Scientist: The target is a transcriptional coactivator p15 (PC4) C-terminal domain-containing protein from Eubacteriales.

Target sequence: MAQTQFEIVRHLHSFPIVEGAKYQKEVNLVSWYGKEPKYDIRGWSEEQGYKKPGRGISLSEEEFRELISIGEDLLY

Starting antibody Fv, numbered sequentially along each chain: VH: QVQLQETGGGLVQPGASMKLSCKASGFTEPVNRVYWVRQRPGQGLEWVAWINLQRGIYDYNDKVKGRATITRDTSSNTAYLQMSSLTSEDTAVYYCARFIGKEGYWGQGTTVTVSS VL: DIVLTQTPLTLPVSPGQRATISCRASQSIEYFGLHDFQWYQQKPGQPPKLLVYWVNKLASGVPARFSGSGSGTDFTLTIHPVEPEDFATYFCQQRLGLRTTFGGGTKLEIK

Here is the predicted structure of the unmutated complex.
Amino acid sequence: MAQTQFEIVRHLHSFPIVEGAKYQKEVNLVSWYGKEPKYDIRGWSEEQGYKKPGRGISLSEEEFRELISIGEDLLY
Amino acid sequence: QVQLQETGGGLVQPGASMKLSCKASGFTEPVNRVYWVRQRPGQGLEWVAWINLQRGIYDYNDKVKGRATITRDTSSNTAYLQMSSLTSEDTAVYYCARFIGKEGYWGQGTTVTVSS
Amino acid sequence: DIVLTQTPLTLPVSPGQRATISCRASQSIEYFGLHDFQWYQQKPGQPPKLLVYWVNKLASGVPARFSGSGSGTDFTLTIHPVEPEDFATYFCQQRLGLRTTFGGGTKLEIK
Repeated sequence: MAQTQFEIVRHLHSFPIVEGAKYQKEVNLVSWYGKEPKYDIRGWSEEQGYKKPGRGISLSEEEFRELISIGEDLLY
Repeated sequence: QVQLQETGGGLVQPGASMKLSCKASGFTEPVNRVYWVRQRPGQGLEWVAWINLQRGIYDYNDKVKGRATITRDTSSNTAYLQMSSLTSEDTAVYYCARFIGKEGYWGQGTTVTVSS
Repeated sequence: DIVLTQTPLTLPVSPGQRATISCRASQSIEYFGLHDFQWYQQKPGQPPKLLVYWVNKLASGVPARFSGSGSGTDFTLTIHPVEPEDFATYFCQQRLGLRTTFGGGTKLEIK
């Protein structure tokens, strides 16, 4: 049940902890309910030694590639 | 239709300067980053400089740093590349290009020949 | 700077056959589990034309006989079957951190 909800297949990045925040934003490859891993941008907390998912979004590989491309062009 | 157009090439003497222009037209979104890429005779492609037309951020290849100045005119969607102290090593076709995810736009190129 | 080394420099093939072009990077170009790696075709007197982006995605209008693959430092462009219009020079490209570099080129020639 709860232990099959998610699997962080690969940790990619952690954003700096925001002062007073319970959650830290991360970028991971996550398998939800045993499904194919997708790129995942989400806040995570840790309670009693267990990592818990917060609010976020799951992106297909194509969506993640598009996000990177758009961001790079806009900023640089 | 989307286009990048280079102008300003020609025959120049060693030690001289050049100024190339790249005009972007036909894009429906604001034009951001534009690259200058050159191709020496019989050789591969080498980036020279890039500039973001909207933000004015830029960088140079180390091989031309100190001799190159990249500028922009946002109102005309134009990037300018000026290089000084030219040598035969600078003889090339100069392209402007835009690399946006699944698309790669190239101009037709303008040829600079450095010869005495 | 990341150096891209293409092999072979010249590849003679007959129409209908398979052509395989390799590109090796001097260091990994992986970013967030992805690679920003392209292949271009260039014919004399013309600018480069994008064939493959992001390792294995075909650009618009590119025939399915072109395919790309690879990861880490080793990347491959395959053309099968080779058609008469495919005789040209091919370049690989990477753009990790905005400082894009290109391979030296592979000339595909009729055998």

Every structure and binding outcome here is a computed prediction, untested by experiment.

What happens with heavy-chain R55I and R98E plus light-chain L98I?

Colleague: Predicted affinity is lower, and the model cannot place this candidate reliably. In the parent sequence, heavy-chain R55 hydrogen-bonds to the backbone of target L75, heavy-chain R98 forms a salt bridge with target D73, and light-chain L98 rests against target E72 and Y76. Isoleucine cannot make that hydrogen bond, and glutamate may repel D73.

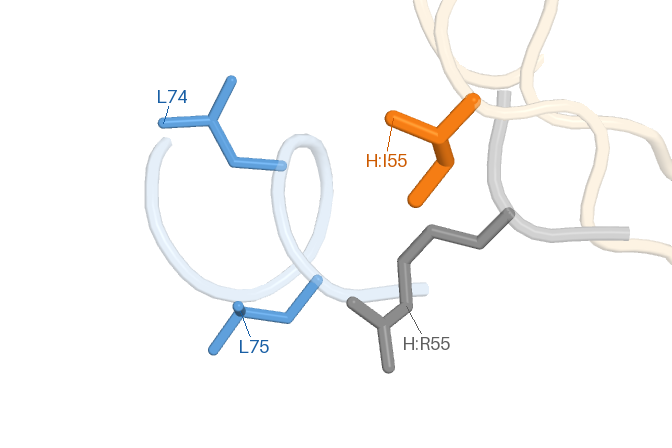
Heavy-chain R55I beside target L74 and L75, with the old side chain gray, the new one orange and the target's residues blue. Throughout, dashed lines are the polar contacts of just the one model drawn; the description keeps to bonds found in a majority of the models.

Scientist: And heavy-chain R33D with light-chain L34D?

Colleague: Predicted affinity is much lower, with no dependable pose. Heavy-chain R33, in CDR-H1, originally pairs with target E72, while light-chain L34, in CDR-L1, nestles among target Y39, E61, F64 and R65. Both aspartates would bring negative charge near glutamates, a plausible cause.

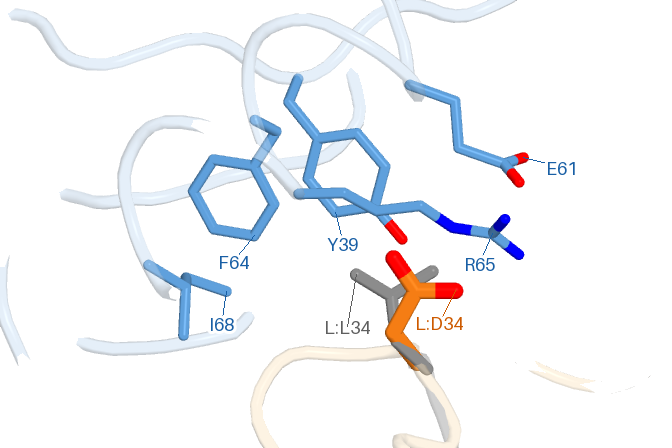
Light-chain L34D, overlaid on the parent's pose, near target Y39, E61, F64 and R65.

Scientist: What about heavy-chain R33W and light-chain L34V?

Colleague: This candidate is far less likely to bind, by the model, and its placement is again uncertain. Tryptophan cannot replace the salt bridge, and valine may be too short for leucine's niche. Either could be responsible.

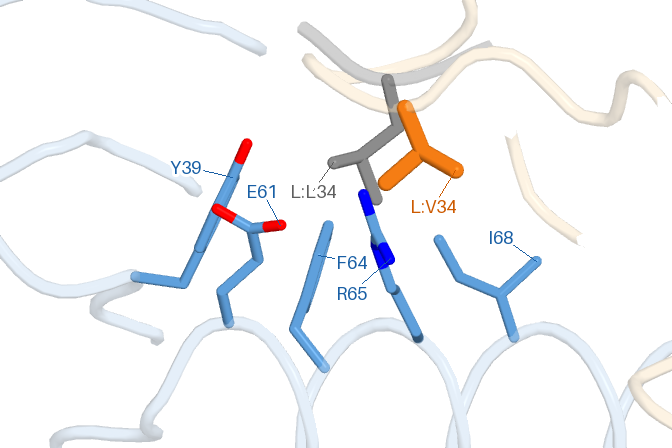
Light-chain L34V, overlaid on the parent's pose, near target Y39, E61, F64 and R65.

Scientist: How does heavy-chain W50F fare with light-chain F32V and G33N?

Colleague: Predicted affinity is about unchanged, and the parent sequence stays. Heavy-chain F50 only grazes target Y76, where tryptophan packs. Light-chain V32 gives up phenylalanine's contacts with target L12, H13, Y39 and F64, and N33 merely brushes target R10, which loses its salt bridge to light-chain E30. The contacts don't explain why these losses cost so little.

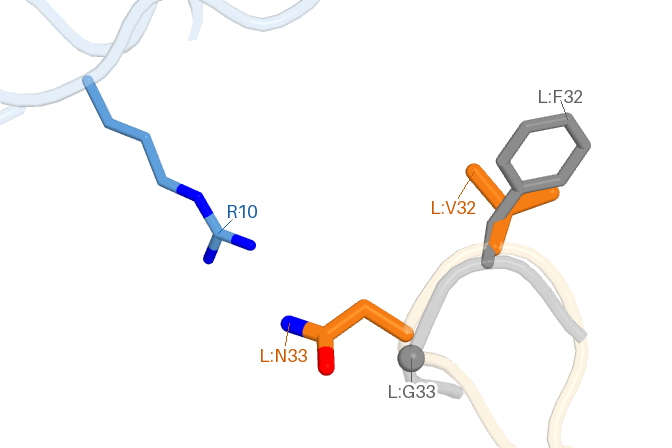
Light-chain F32V and G33N near target R10, with the old binder overlaid on the new pose.

Scientist: What do heavy-chain G101A and light-chain G33A do?

Colleague: Predicted affinity is much higher, so both enter the parent sequence. Heavy-chain A101, in CDR-H3, keeps the backbone hydrogen bond to target S69. Light-chain A33 lightly touches target L12 and L29 as well as glycine's neighbors R10 and Y39, and light-chain Y31 gains packing against target I68. Alanine restricts backbone motion more than glycine, so steadier loops may be the reason.

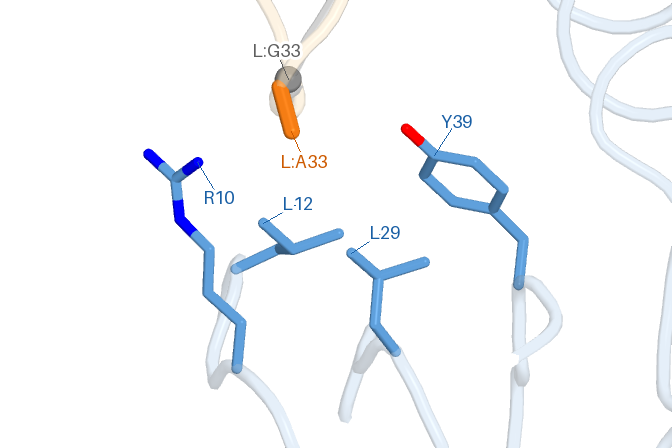
Light-chain G33A beside target R10, L12, L29 and Y39.

Scientist: From there, heavy-chain V31S and light-chain F32L?

Colleague: By the model, binding is less likely. Neither residue at heavy-chain position 31 holds a contact. Light-chain L32 keeps target F64 and the backbone hydrogen bond to Y39, but loses the ring's packing on the strand residues L12, H13 and V27. Light-chain Y31 also leaves target I68.

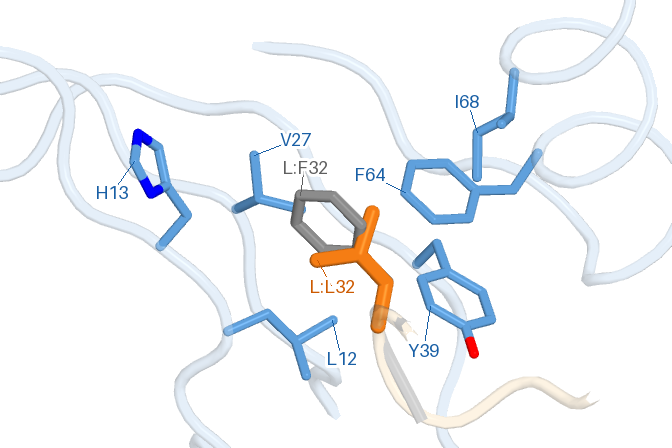
Light-chain F32L among target L12, H13, V27, Y39, F64 and I68.

Scientist: And light-chain F32L paired with heavy-chain R33L?

Colleague: Predicted affinity is lower here too. The same light-chain contacts disappear, while heavy-chain L33 packs against target D73 and Y76 but forfeits arginine's bonds to E72. Heavy-chain K102 gains a salt bridge to target E66, apparently too little to compensate. The shared mutation suggests that this parent sequence prefers the ring.

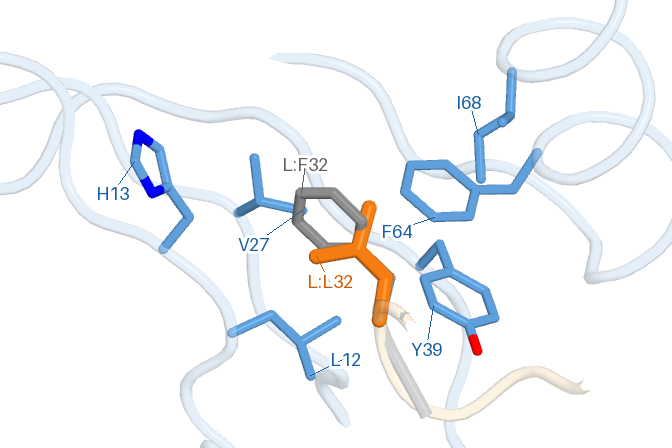
Light-chain F32L with target L12, H13, V27, Y39, F64 and I68.

Scientist: What about heavy-chain N32Y and N52M?

Colleague: The candidate is much less likely to bind, by the model, which finds no trustworthy pose. In the parent sequence both asparagines hydrogen-bond to target D73, with N52, in CDR-H2, engaging its backbone and also lying against target Y76. Losing both small polar partners may unsettle this end of the target helix.

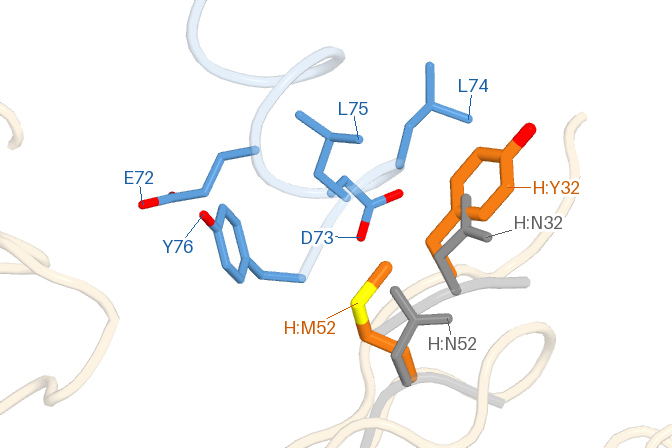
Heavy-chain N52M and N32Y, overlaid on the parent's pose, beside target residues E72 to Y76.

Scientist: How about heavy-chain R98L with light-chain L98Y?

Colleague: Predicted affinity comes out lower. Leucine cannot maintain the CDR-H3 salt bridge to target D73. The light-chain tyrosine, in CDR-L3, keeps target Y76 but loses E72, as heavy-chain R33 loses its own bridge to E72. Weaker charge pairing along this acidic stretch probably contributes.

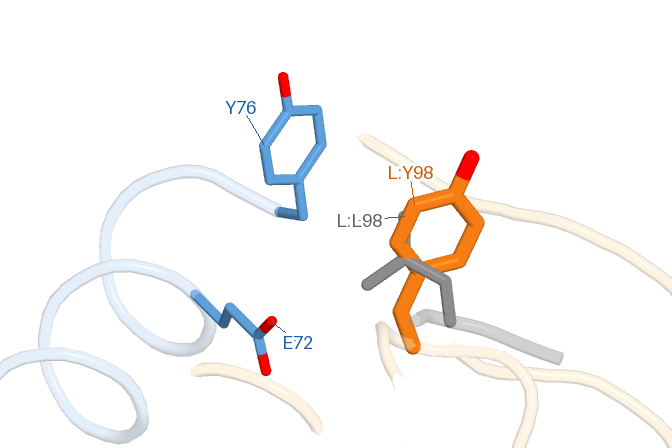
Light-chain L98Y beside target E72 and Y76.

Scientist: And heavy-chain N52S and R55M with light-chain G97K?

Colleague: These make binding less likely, by the model. Heavy-chain S52 and M55 drop the hydrogen bonds to the backbone of target D73 and L75, leaving faint contacts. Serine is probably too short, and methionine's side chain has no donor. Light-chain K97 finds no lasting partner, although glycine there grazes target E72.

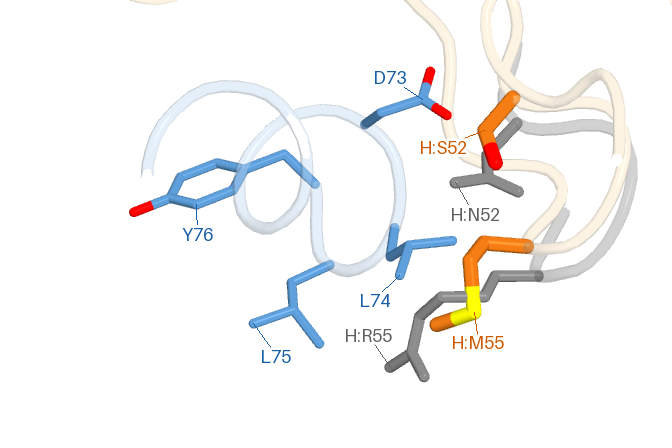
Heavy-chain N52S and R55M near target D73, L74, L75 and Y76.

Scientist: What comes of heavy-chain N32F and R33L?

Colleague: Lower predicted affinity. Heavy-chain F32 trades a hydrogen bond to target D73 for packing on D73 and L74, while L33 loses target E72 and Y76. Both candidates carrying R33L fall behind, consistent with a need for positive charge, though neither isolates it.

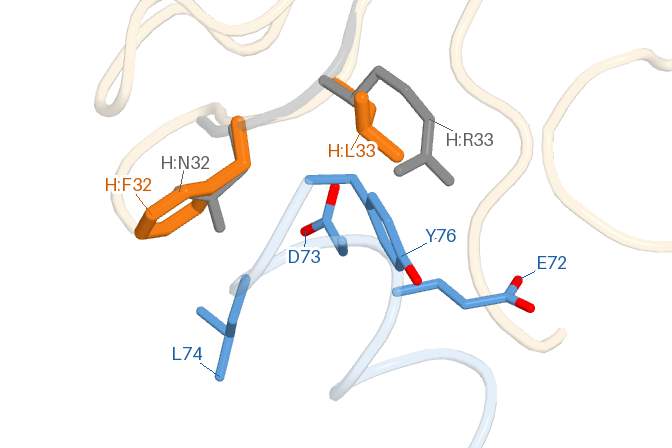
Heavy-chain R33L and N32F beside target E72, D73, L74 and Y76.

Scientist: What about light-chain Y31K and L34K?

Colleague: Predicted affinity is lower. Light-chain K34 forms a salt bridge with target E61 but abandons the rings of Y39 and F64, and K31 loses tyrosine's contact with target I68. This patch seems to value hydrophobic packing over an extra ion pair.

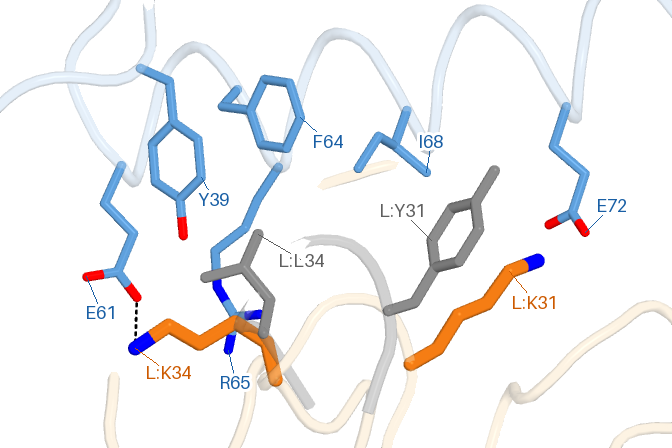
Light-chain L34K and Y31K near target Y39, E61, F64, R65, I68 and E72.

Scientist: And heavy-chain A101Y with K102S?

Colleague: This pair is less likely to bind, by the model. Tyrosine keeps the backbone bond to target S69 and adds packing on R65, E66 and S69, but serine loses lysine's salt bridge to target E62. Target R65 also loses a hydrogen bond to the light-chain H35 backbone contact and ends up near the like-charged light-chain K57. Those costs may outweigh the added packing.

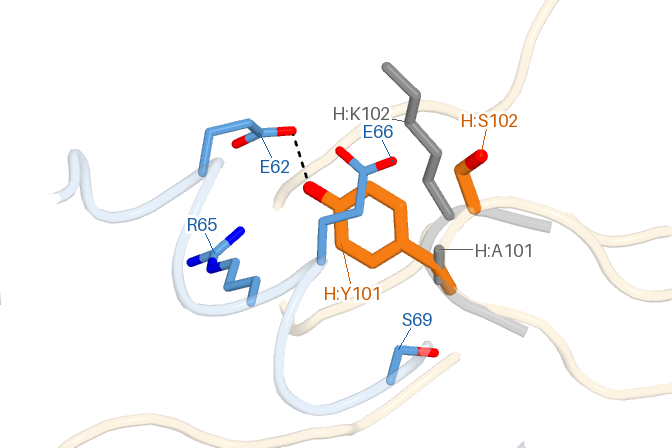
Heavy-chain A101Y and K102S beside target E62, R65, E66 and S69.

Scientist: How do heavy-chain R55E and I100T fare?

Colleague: Predicted affinity is lower than the parent sequence's. Glutamate cannot donate arginine's hydrogen bond to target L75 and only skims L74. Threonine loses isoleucine's packing against target D73, perhaps because it is smaller.

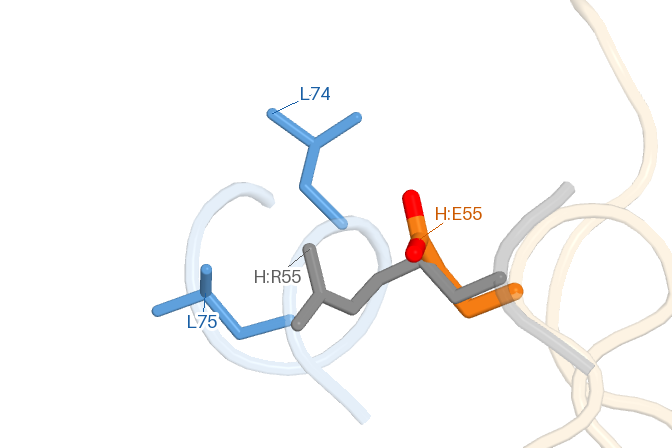
Heavy-chain R55E near target L74 and L75.

Scientist: What about heavy-chain N32Y and I100F with light-chain A59E?

Colleague: Predicted affinity is higher, and all three join the parent sequence. Heavy-chain F100 spreads across target S69, I70 and D73, where isoleucine reaches only D73. Heavy-chain Y32 swaps its predecessor's hydrogen bond for packing on target D73 and L74, and R33 moves its salt bridge from target E72 to D73. Light-chain position 59 stays out of contact. Broader coverage of the helix may explain the gain. Since N32Y is tolerated here, N52M becomes the likelier cause of that earlier pair's large drop.

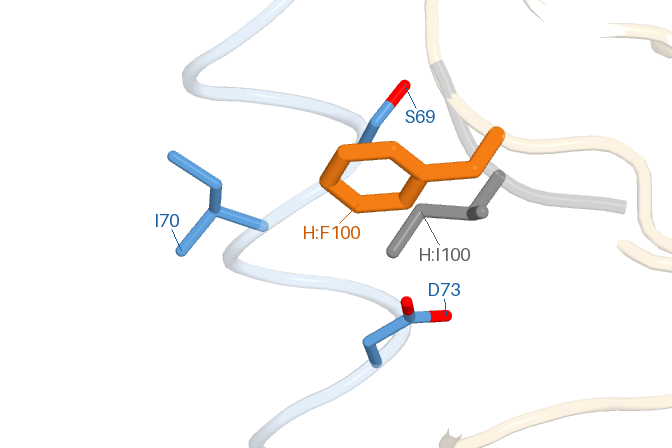
Heavy-chain I100F beside target S69, I70 and D73.

Scientist: And heavy-chain G104A with light-chain Y31F?

Colleague: The model rates this candidate more likely to bind, so both are kept. Light-chain F31 packs on target I68 just as tyrosine does, and heavy-chain position 104 has no steady contact either way. The contacts don't account for the gain.

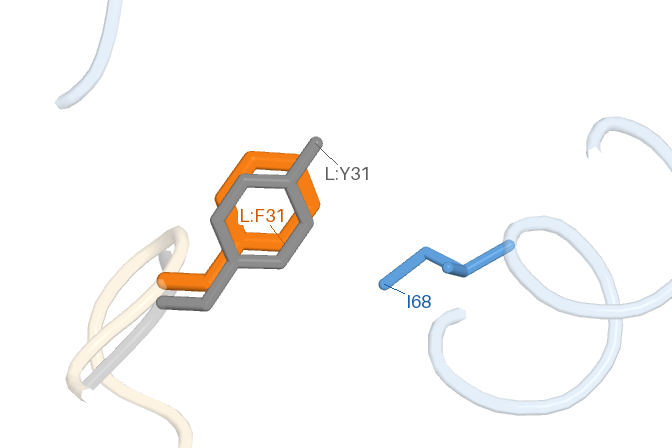
Light-chain Y31F beside target I68.

Scientist: Which candidate is best overall?

Colleague: That one, with a confidently modelled interface and much higher predicted affinity than the start. It carries heavy-chain N32Y, I100F, G101A and G104A, and light-chain Y31F, G33A and A59E.

Final sequence: VH: QVQLQETGGGLVQPGASMKLSCKASGFTEPVYRVYWVRQRPGQGLEWVAWINLQRGIYDYNDKVKGRATITRDTSSNTAYLQMSSLTSEDTAVYYCARFFAKEAYWGQGTTVTVSS VL: DIVLTQTPLTLPVSPGQRATISCRASQSIEFFALHDFQWYQQKPGQPPKLLVYWVNKLESGVPARFSGSGSGTDFTLTIHPVEPEDFATYFCQQRLGLRTTFGGGTKLEIK

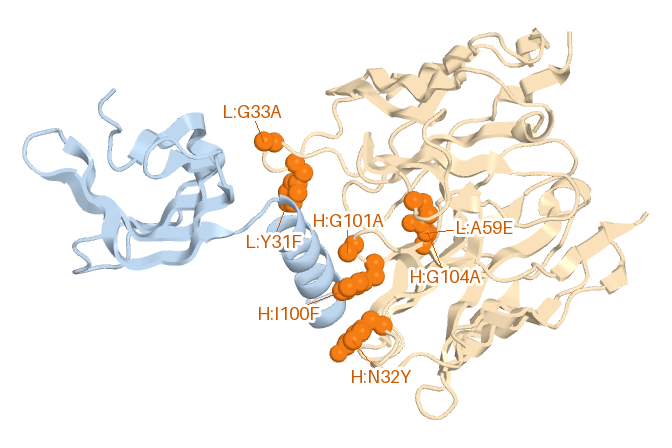
The final complex, with the target pale blue, the binder pale orange and side chains that differ from the start as orange spheres.

Scientist: So what does this target want from a binder?

Colleague: Although mutations always come in groups, the predictions favor positive charge and hydrogen-bond donors along the target's acidic C-terminal helix. Heavy-chain R33 and R98 pair with target D73, and K102 with target E62, while heavy-chain N52 and R55 bond to the target backbone from D73 to L75. Aromatic rings at heavy-chain positions 32 and 100 cover that helix.

Where the helix meets the strands, they favor hydrophobic side chains: light-chain F31 on target I68, L34 against target Y39 and F64, and F32 over target L12, H13 and V27, though one candidate loses that ring without a predicted penalty. Alanine is favored over glycine at heavy-chain position 101 and light-chain position 33, taken together.

The predictions argue against replacing those three arginines, especially with acids, giving up heavy-chain N52, or making light-chain L34 shorter or charged.